Designing a minibinder against a phage protein

The target is a phage protein, or possibly one domain of it, with this sequence: MANEIVKNTESYILVQVNEKEEEAVLDNDFRGQFYPTNNVNIATKFDDLDKVKALASRLNSLNELNYEFGIISEKVTVKPVKLTTLLEYVEEATETDAE

The starting minibinder has this sequence: SMIKAAIEDLMYLVHRVIAANGDAANHRLFKPLQNEYVVVRDAGGDRAKLISIGRRLLVIARRALRANGSNMSPANRRRYRAAYDRLRRLLRQA

Predicted complex (target, then binder):
């Protein structure tokens, strides 16, 4: 199968939002835990929306319990986010108009 | 076992350094190695494969420290270097 470089891709990432609306993307470690980072490029990427929604729900249930029991001091919410990458060749101008 | 534990200790610290600094360049090297470790671990932890992973982890760990070490507390830097040195010594003996 030929590999294409110039193409459009879609994936999903997880974004964690705190009570101050500060955002971080999540990157998984080798134990399956998620670590927050401010760099979208290193976020864990998923290709299945239903799976990422289920994962967000489980993480939110855990976060809620950890907040309730004082293990974390700040309530955070995890939300699925669509990440779209568009690569396309630059078109030649064929118009006679200004801009 | 000892090699596996040393890999995990260093891998944890390397990941935290890379993620905390948003270090995409080192993340591109680190993430495939982390994924390979998970596969090898789950398949029973073949010793030759663990040694190979450990050697490559040392290279990435040195790069990540060079890139981000100035942002680390002295205590975290010492902990990182200790984990690095332990894995390096174990791999020399292997």
């Amino acid at each position: 199968m030929a590999n294409e470089i110039v193409k459009n891709t879609e994936s999903y990432i997880l974004v964690q939002v705190n009570e101050k609306e500060e955002e971080a993307v999540l990157d998984n470690d080798f134990r399956g835990q998620f670590y927050p980072t401010n760099n979208v490029n290193i976020a864990t990427k998923f290709d299945d929306l239903d799976k990422v929604k289920a994962l967000a729900s489980r993480l939110n249930s855990l976060n809620e319990l950890n907040y309730e029991f004082g293990i974390i001091s700040e309530k955070v919410t995890v939300k699925p986010v669509k990440l779209t990458t568009l690569l396309e060749y630059v078109e030649e101008a064929t118009e006679t108009d200004a801009e | 076992s000892m090699i596996k534990a040393a890999i995990e200790d260093l891998m944890y610290l390397v990941h935290r350094v890379i993620a905390a600094n948003g270090d995409a360049a080192n993340h591109r090297l680190f993430k495939p190695l982390q994924n390979e470790y998970v596969v090898v671990r789950d398949a029973g932890g073949d010793r030759a494969k663990l040694i190979s992973i450990g050697r490559r982890l040392l290279v990435i760990a040195r790069r990540a420290l060079r890139a981000n070490g100035s942002n680390m507390s002295p205590a975290n830097r010492r902990r990182y270097r200790a984990a690095y040195d332990r894995l390096r010594r174990l791999l020399r003996q292997a």

All structures and outcomes described here are a model's predictions, and none comes from an experiment.

With the starting design as the reference, what does the swap R41M in the binder's second helix do? It is expected to hurt. R41 forms a hydrogen bond with the backbone of target F30, whereas methionine has no side-chain donor and makes no lasting contact with the target. Binder Q34 also loses its bonds to the backbone of target N28 and F30, and binder H27 stops resting against target D27, which suggests that the arginine helps seat the whole helix.

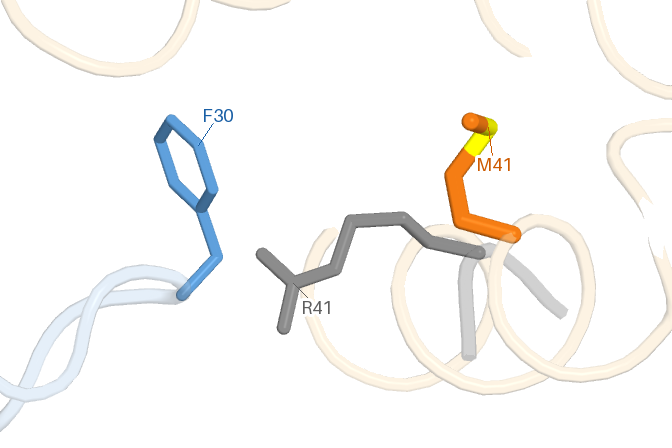
R41M beside target F30, with the old side chain in gray, the new one in orange and the target in blue. These views use one predicted model apiece and draw its polar contacts as dashes; only those that persist from model to model count as bonds in the text.

How does H15E, in the first helix, compare with the reference? This variant is far less likely to bind, by the model. H15 hydrogen-bonds to target D27 and lies against both D27 and D29. With glutamate there, the model cannot place the binder reliably, so no new contacts can be read. A likely cause is repulsion from putting a negative charge next to the target's aspartates.

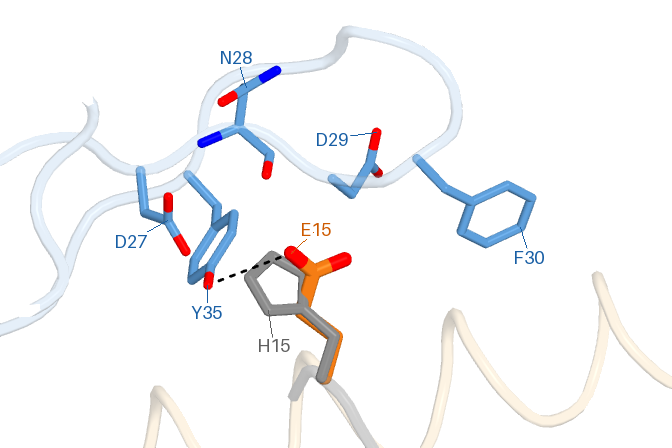
H15E with target D27, N28, D29, F30 and Y35.

What happens when binder position 41 takes a polar ring, in R41H? The result is expected to be a weaker binder. H41 loses the bond to the backbone of target F30 and finds no stable partner. Binder E8 and M11 come away from F30 too, and binder H27 no longer packs against target D27. Histidine can donate a hydrogen bond but is shorter than arginine, so the two swaps at this position suggest a need for both reach and a donor.

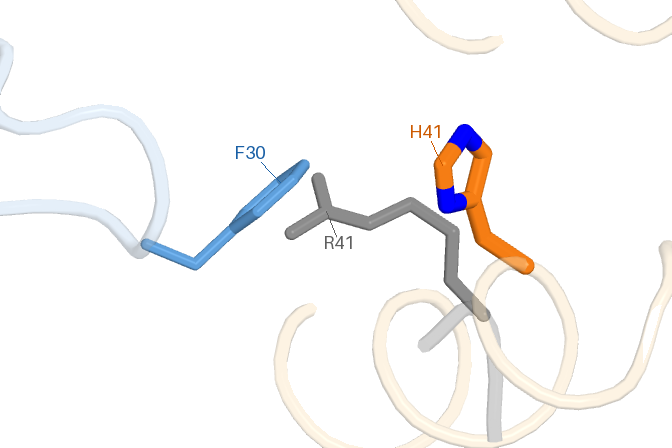
R41H with target F30.

What is the effect of H27Y/Q34M, two swaps in the second helix? Together they are predicted to be severely damaging. In the reference, H27 touches target D27 and I42, with hydrogen bonds to D27 and to the backbone of I42. Q34 bonds to the backbone of target N28 and F30 while resting on D29 and F30. The variant has no dependable bound structure, and this comparison alone cannot divide the blame between the swaps.

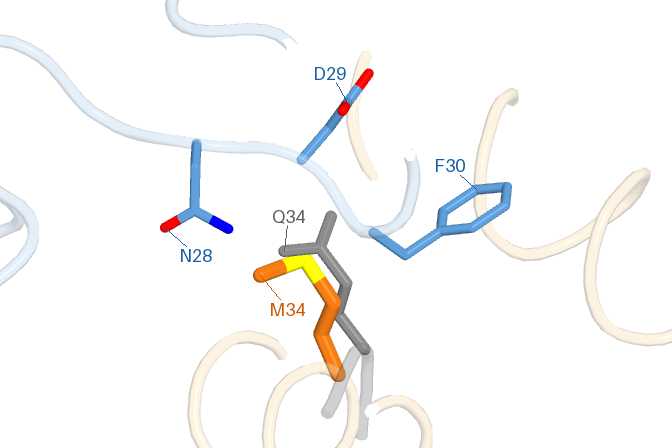
The Q34M swap of H27Y/Q34M, with target N28, D29 and F30.

How does the design respond to K31Q, also in the second helix? The swap is expected to hurt a great deal. K31 makes a salt bridge with target D27 and hydrogen-bonds to both the side chain and the backbone of target N28. With glutamine, the model settles on no clear binding arrangement. Since glutamine can still form hydrogen bonds, the lysine's positive charge, perhaps with its extra reach, is probably what this acidic patch needs.

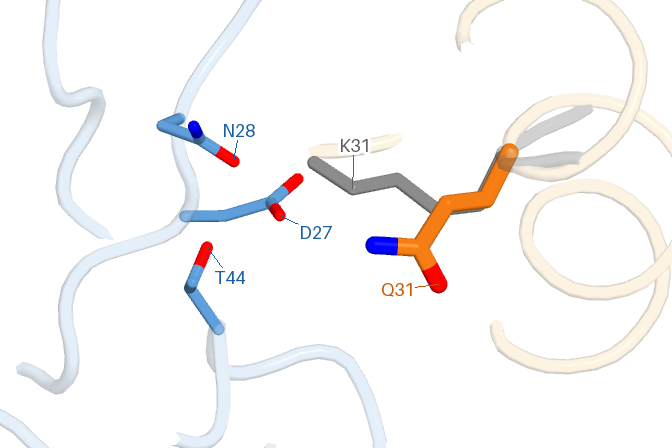
K31Q with target D27, N28 and T44.

What follows from changing binder position 27 alone, with H27L? This is expected to be a much weaker binder. Leucine could in principle lie against target I42, but it cannot replace the histidine's hydrogen bonds to target D27 and the I42 backbone, and no trustworthy complex emerges. A compact polar ring seems to suit this site. That would also fit the H27Y/Q34M result, since tyrosine is larger and holds its polar group farther out.

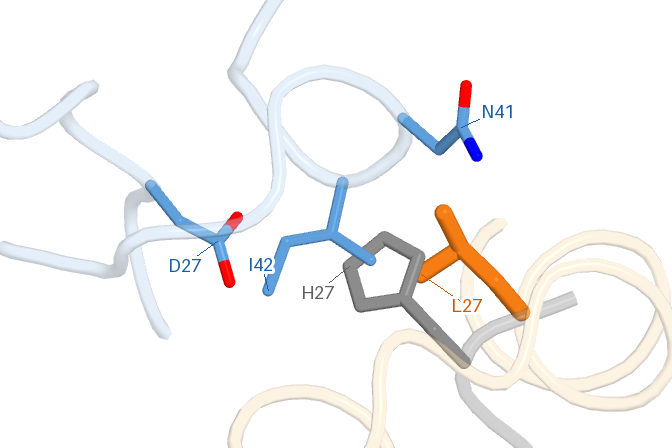
H27L with target D27, N41 and I42.

How does Q34M/R79E, spanning the second and fourth helices, fare? The pair is predicted to be advantageous, and the variant becomes the reference. M34 gives up the glutamine's bonds to the target backbone but still rests on target D29 and F30, whose aromatic ring is a natural partner for a flexible, nonpolar side chain. Binder position 79 has no persistent target contact before or after. Elsewhere, the backbone of binder Y12 gains a hydrogen bond to target Y35, while binder Y37 leaves F30.

Neither swap is tested alone, so neither can take the credit. The result does show that methionine can be accommodated at position 34, making H27Y the likelier source of trouble in H27Y/Q34M.

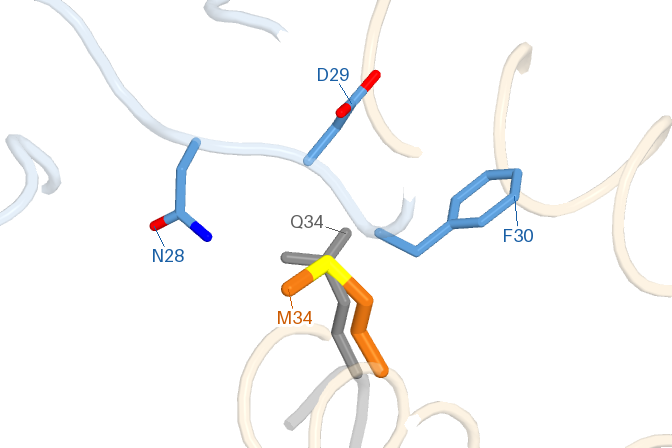
The Q34M swap of Q34M/R79E, with target N28, D29 and F30.

What does A24E do near the start of the second helix? It is expected to help, and it joins the reference. The alanine only grazes target N39 and I42, whereas glutamate hydrogen-bonds to target N41 and lies along N41 and I42. The longer side chain appears to use surface that alanine cannot reach, with its carboxylate well suited to accepting a bond from the asparagine's amide.

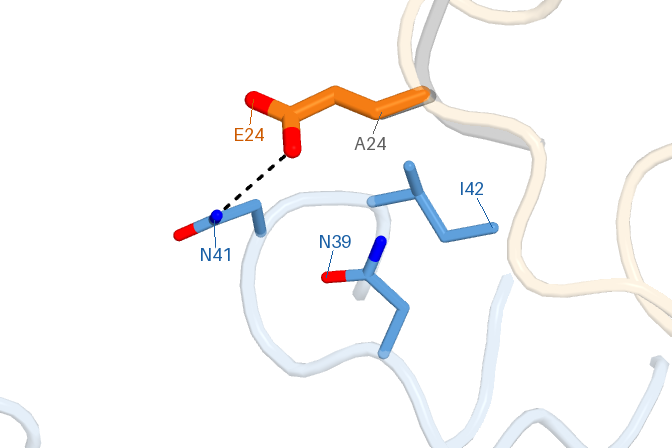
A24E with target N39, N41 and I42.

What comes of A19Q in the first helix? By the model, this variant is more likely to bind, and it takes over as the reference. A19 touches target Y35 and uses its own backbone to bond to target T37. Glutamine keeps those contacts and adds hydrogen bonds to the side chain and backbone of target D27, plausibly because an amide can both donate and accept without adding negative charge.

The surroundings shift too. Binder E8 gains a salt bridge with target R31, while binder Y12 and H15 lose their contacts with target Y35, so the benefit may not all arise at the swapped position.

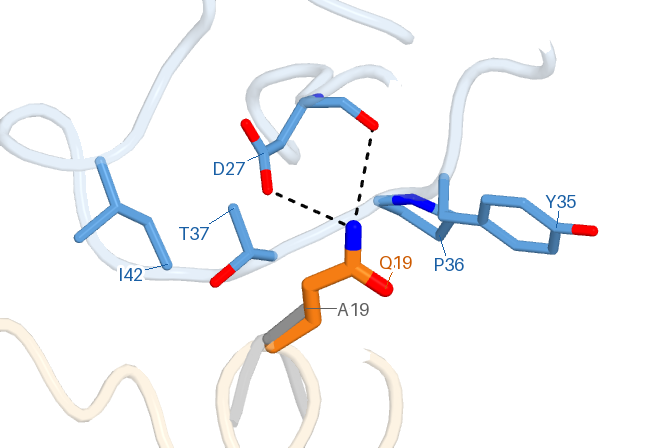
A19Q with target D27, Y35, P36, T37 and I42.

How does R16L, one turn earlier in that helix, affect the design? It is predicted to be damaging, so R16 stays. Both arginine and leucine sit against target Y35, and the contacts therefore do not explain the difference. Arginine's flat, positive group may suit an aromatic ring better than leucine's branched hydrocarbon, but that is conjecture.

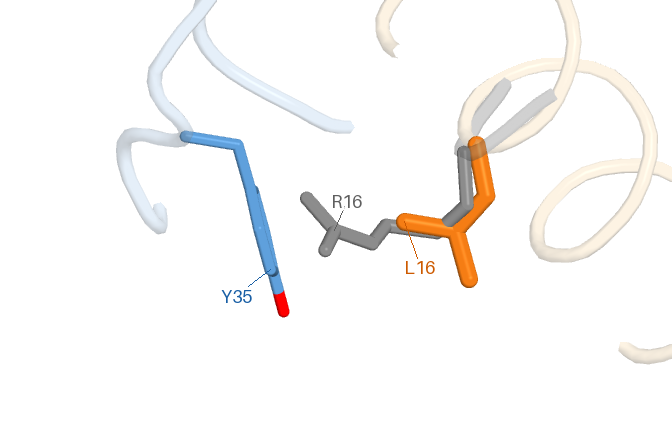
R16L with target Y35.

What happens with M34H/V38Y, which brings two rings into the second helix? The variant is much less likely to bind, by the model. In the reference, M34 lies against target D29 and F30, and V38 also meets F30. After the swaps, the binder's position is too uncertain to assign contacts. Rigid, more polar rings may crowd F30 or spoil its nonpolar surroundings, though either swap or both could be responsible.

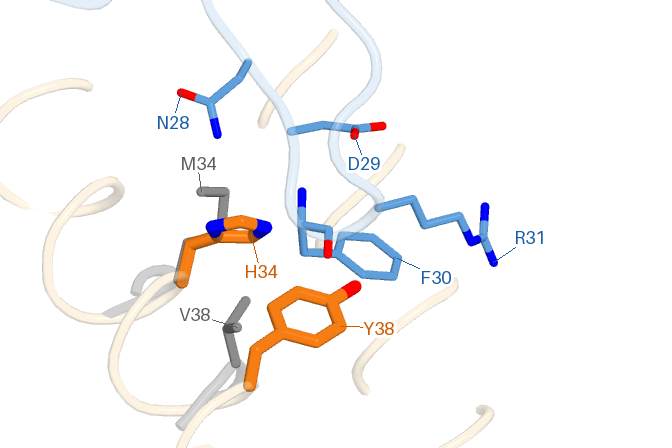
M34H/V38Y laid onto the reference's pose, with target N28, D29, F30 and R31.

What does shortening the acid at binder position 24, with E24D, do? It is predicted to be tolerated, with no clear gain or loss, and the reference keeps E24. Aspartate still nestles against target N41 and I42 but lacks the hydrogen bond to N41. This suggests that the advantage over alanine owes more to packing, or perhaps to the shared charge, than to that particular bond.

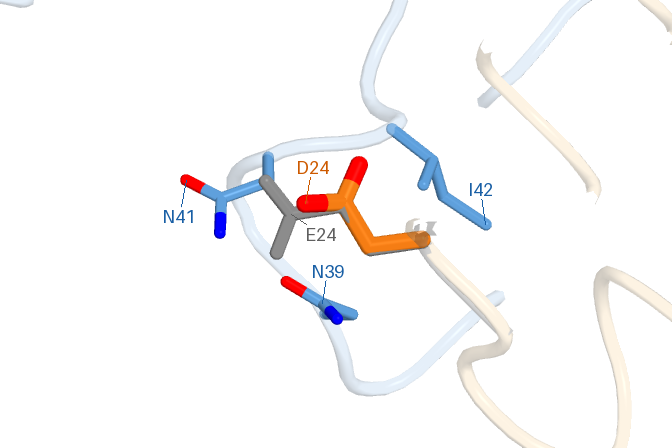
E24D with target N39, N41 and I42.

How does E8K in the first helix compare? Expect a far weaker binder, according to the model. E8 rests on target F30 and forms a salt bridge with target R31, while the lysine variant yields no convincing complex. The probable reason is that reversing the charge turns attraction to R31 into repulsion. The preferred charge thus seems to be local, positive near target D27 but negative here.

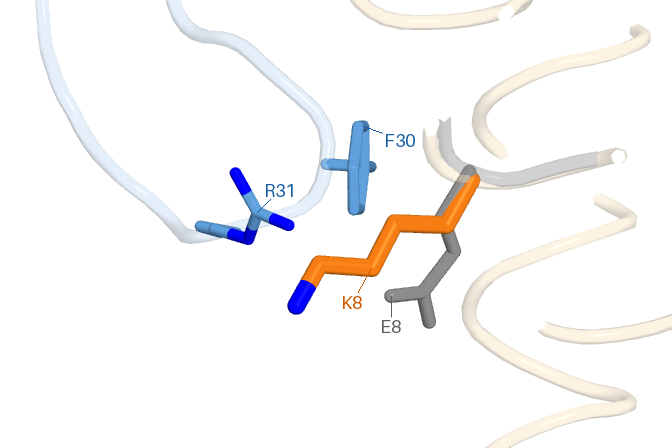
E8K laid onto the reference's pose, with target F30 and R31.

What is the result of placing an aromatic ring at binder position 19, with Q19Y? The swap is expected to hurt badly. It removes the amide that bonds to target D27, at a site that also touches target Y35 and T37, and the model can no longer position the binder with any certainty. Alanine lacks that amide too yet supports a defined complex in earlier designs, so tyrosine's bulk is probably part of the problem.

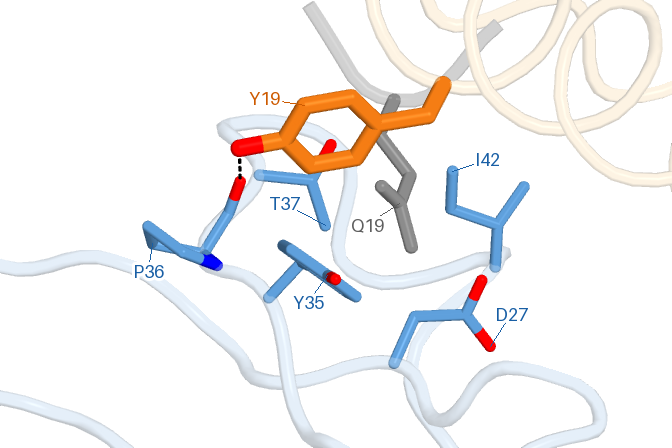
Q19Y with target D27, Y35, P36, T37 and I42.

How does the first helix take R16Y/Q19I? The combination is predicted to be highly damaging. Binder Y16 makes no sustained target contact where R16 lay against target Y35. Binder I19 still touches Y35 but has neither the glutamine's bonds to target D27 nor its backbone bond to target T37. Both positions lose contacts, so the damage cannot be pinned on one swap.

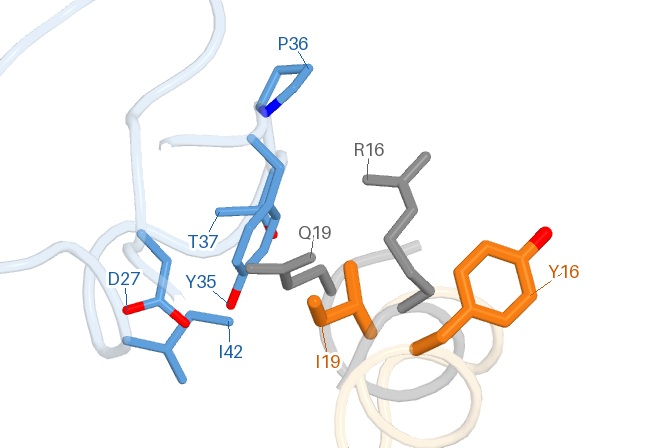
R16Y/Q19I with target D27, Y35, P36, T37 and I42.

What does N21V do at the end of the first helix? The variant is about as likely to bind as the reference, by the model, and N21 is retained. Asparagine and valine each only brush target N38, so there is probably little interaction here to gain or lose.

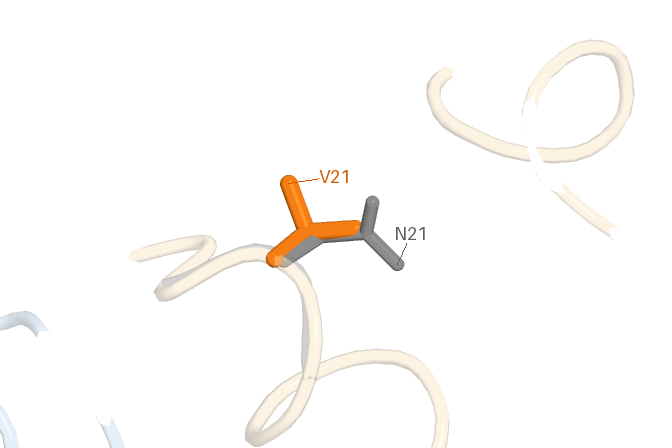
N21V, with no target residue close enough to be drawn.

The best design overall carries A19Q/A24E/Q34M/R79E. It is expected to be a much stronger binder than the starting design, and its interface is predicted with confidence. Its sequence is: SMIKAAIEDLMYLVHRVIQANGDEANHRLFKPLMNEYVVVRDAGGDRAKLISIGRRLLVIARRALRANGSNMSPANRREYRAAYDRLRRLLRQA

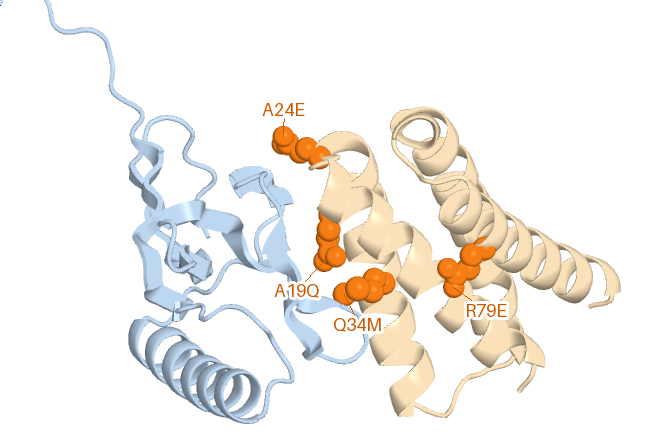
The whole final complex, with the target in pale blue, the binder in pale orange and the side chains that differ from the start as orange spheres.

The predictions favor a binder that meets the acidic stretch from target D27 to D29 with hydrogen-bond donors and a positive charge. Binder H15, Q19, H27 and K31 do this work, and a single swap at each is predicted to be very damaging. Around target F30, the favored design offers nonpolar M11, M34 and V38, although M11 is never varied and M34 enters together with E79. Beside them, the predictions prefer a long donor, binder R41, for the F30 backbone and an acid, binder E8, for target R31.

Farther along, the model favors binder R16 against target Y35, and either glutamate or aspartate at binder position 24 against target N41 and I42, while position 21 accepts asparagine or valine. On the binder, the predictions argue against an acid at 15, a positive charge at 8, a neutral amide at 31, leucine at 16 or 27, a large ring at 19, rings at both 34 and 38, and shorter replacements for the arginine at 41.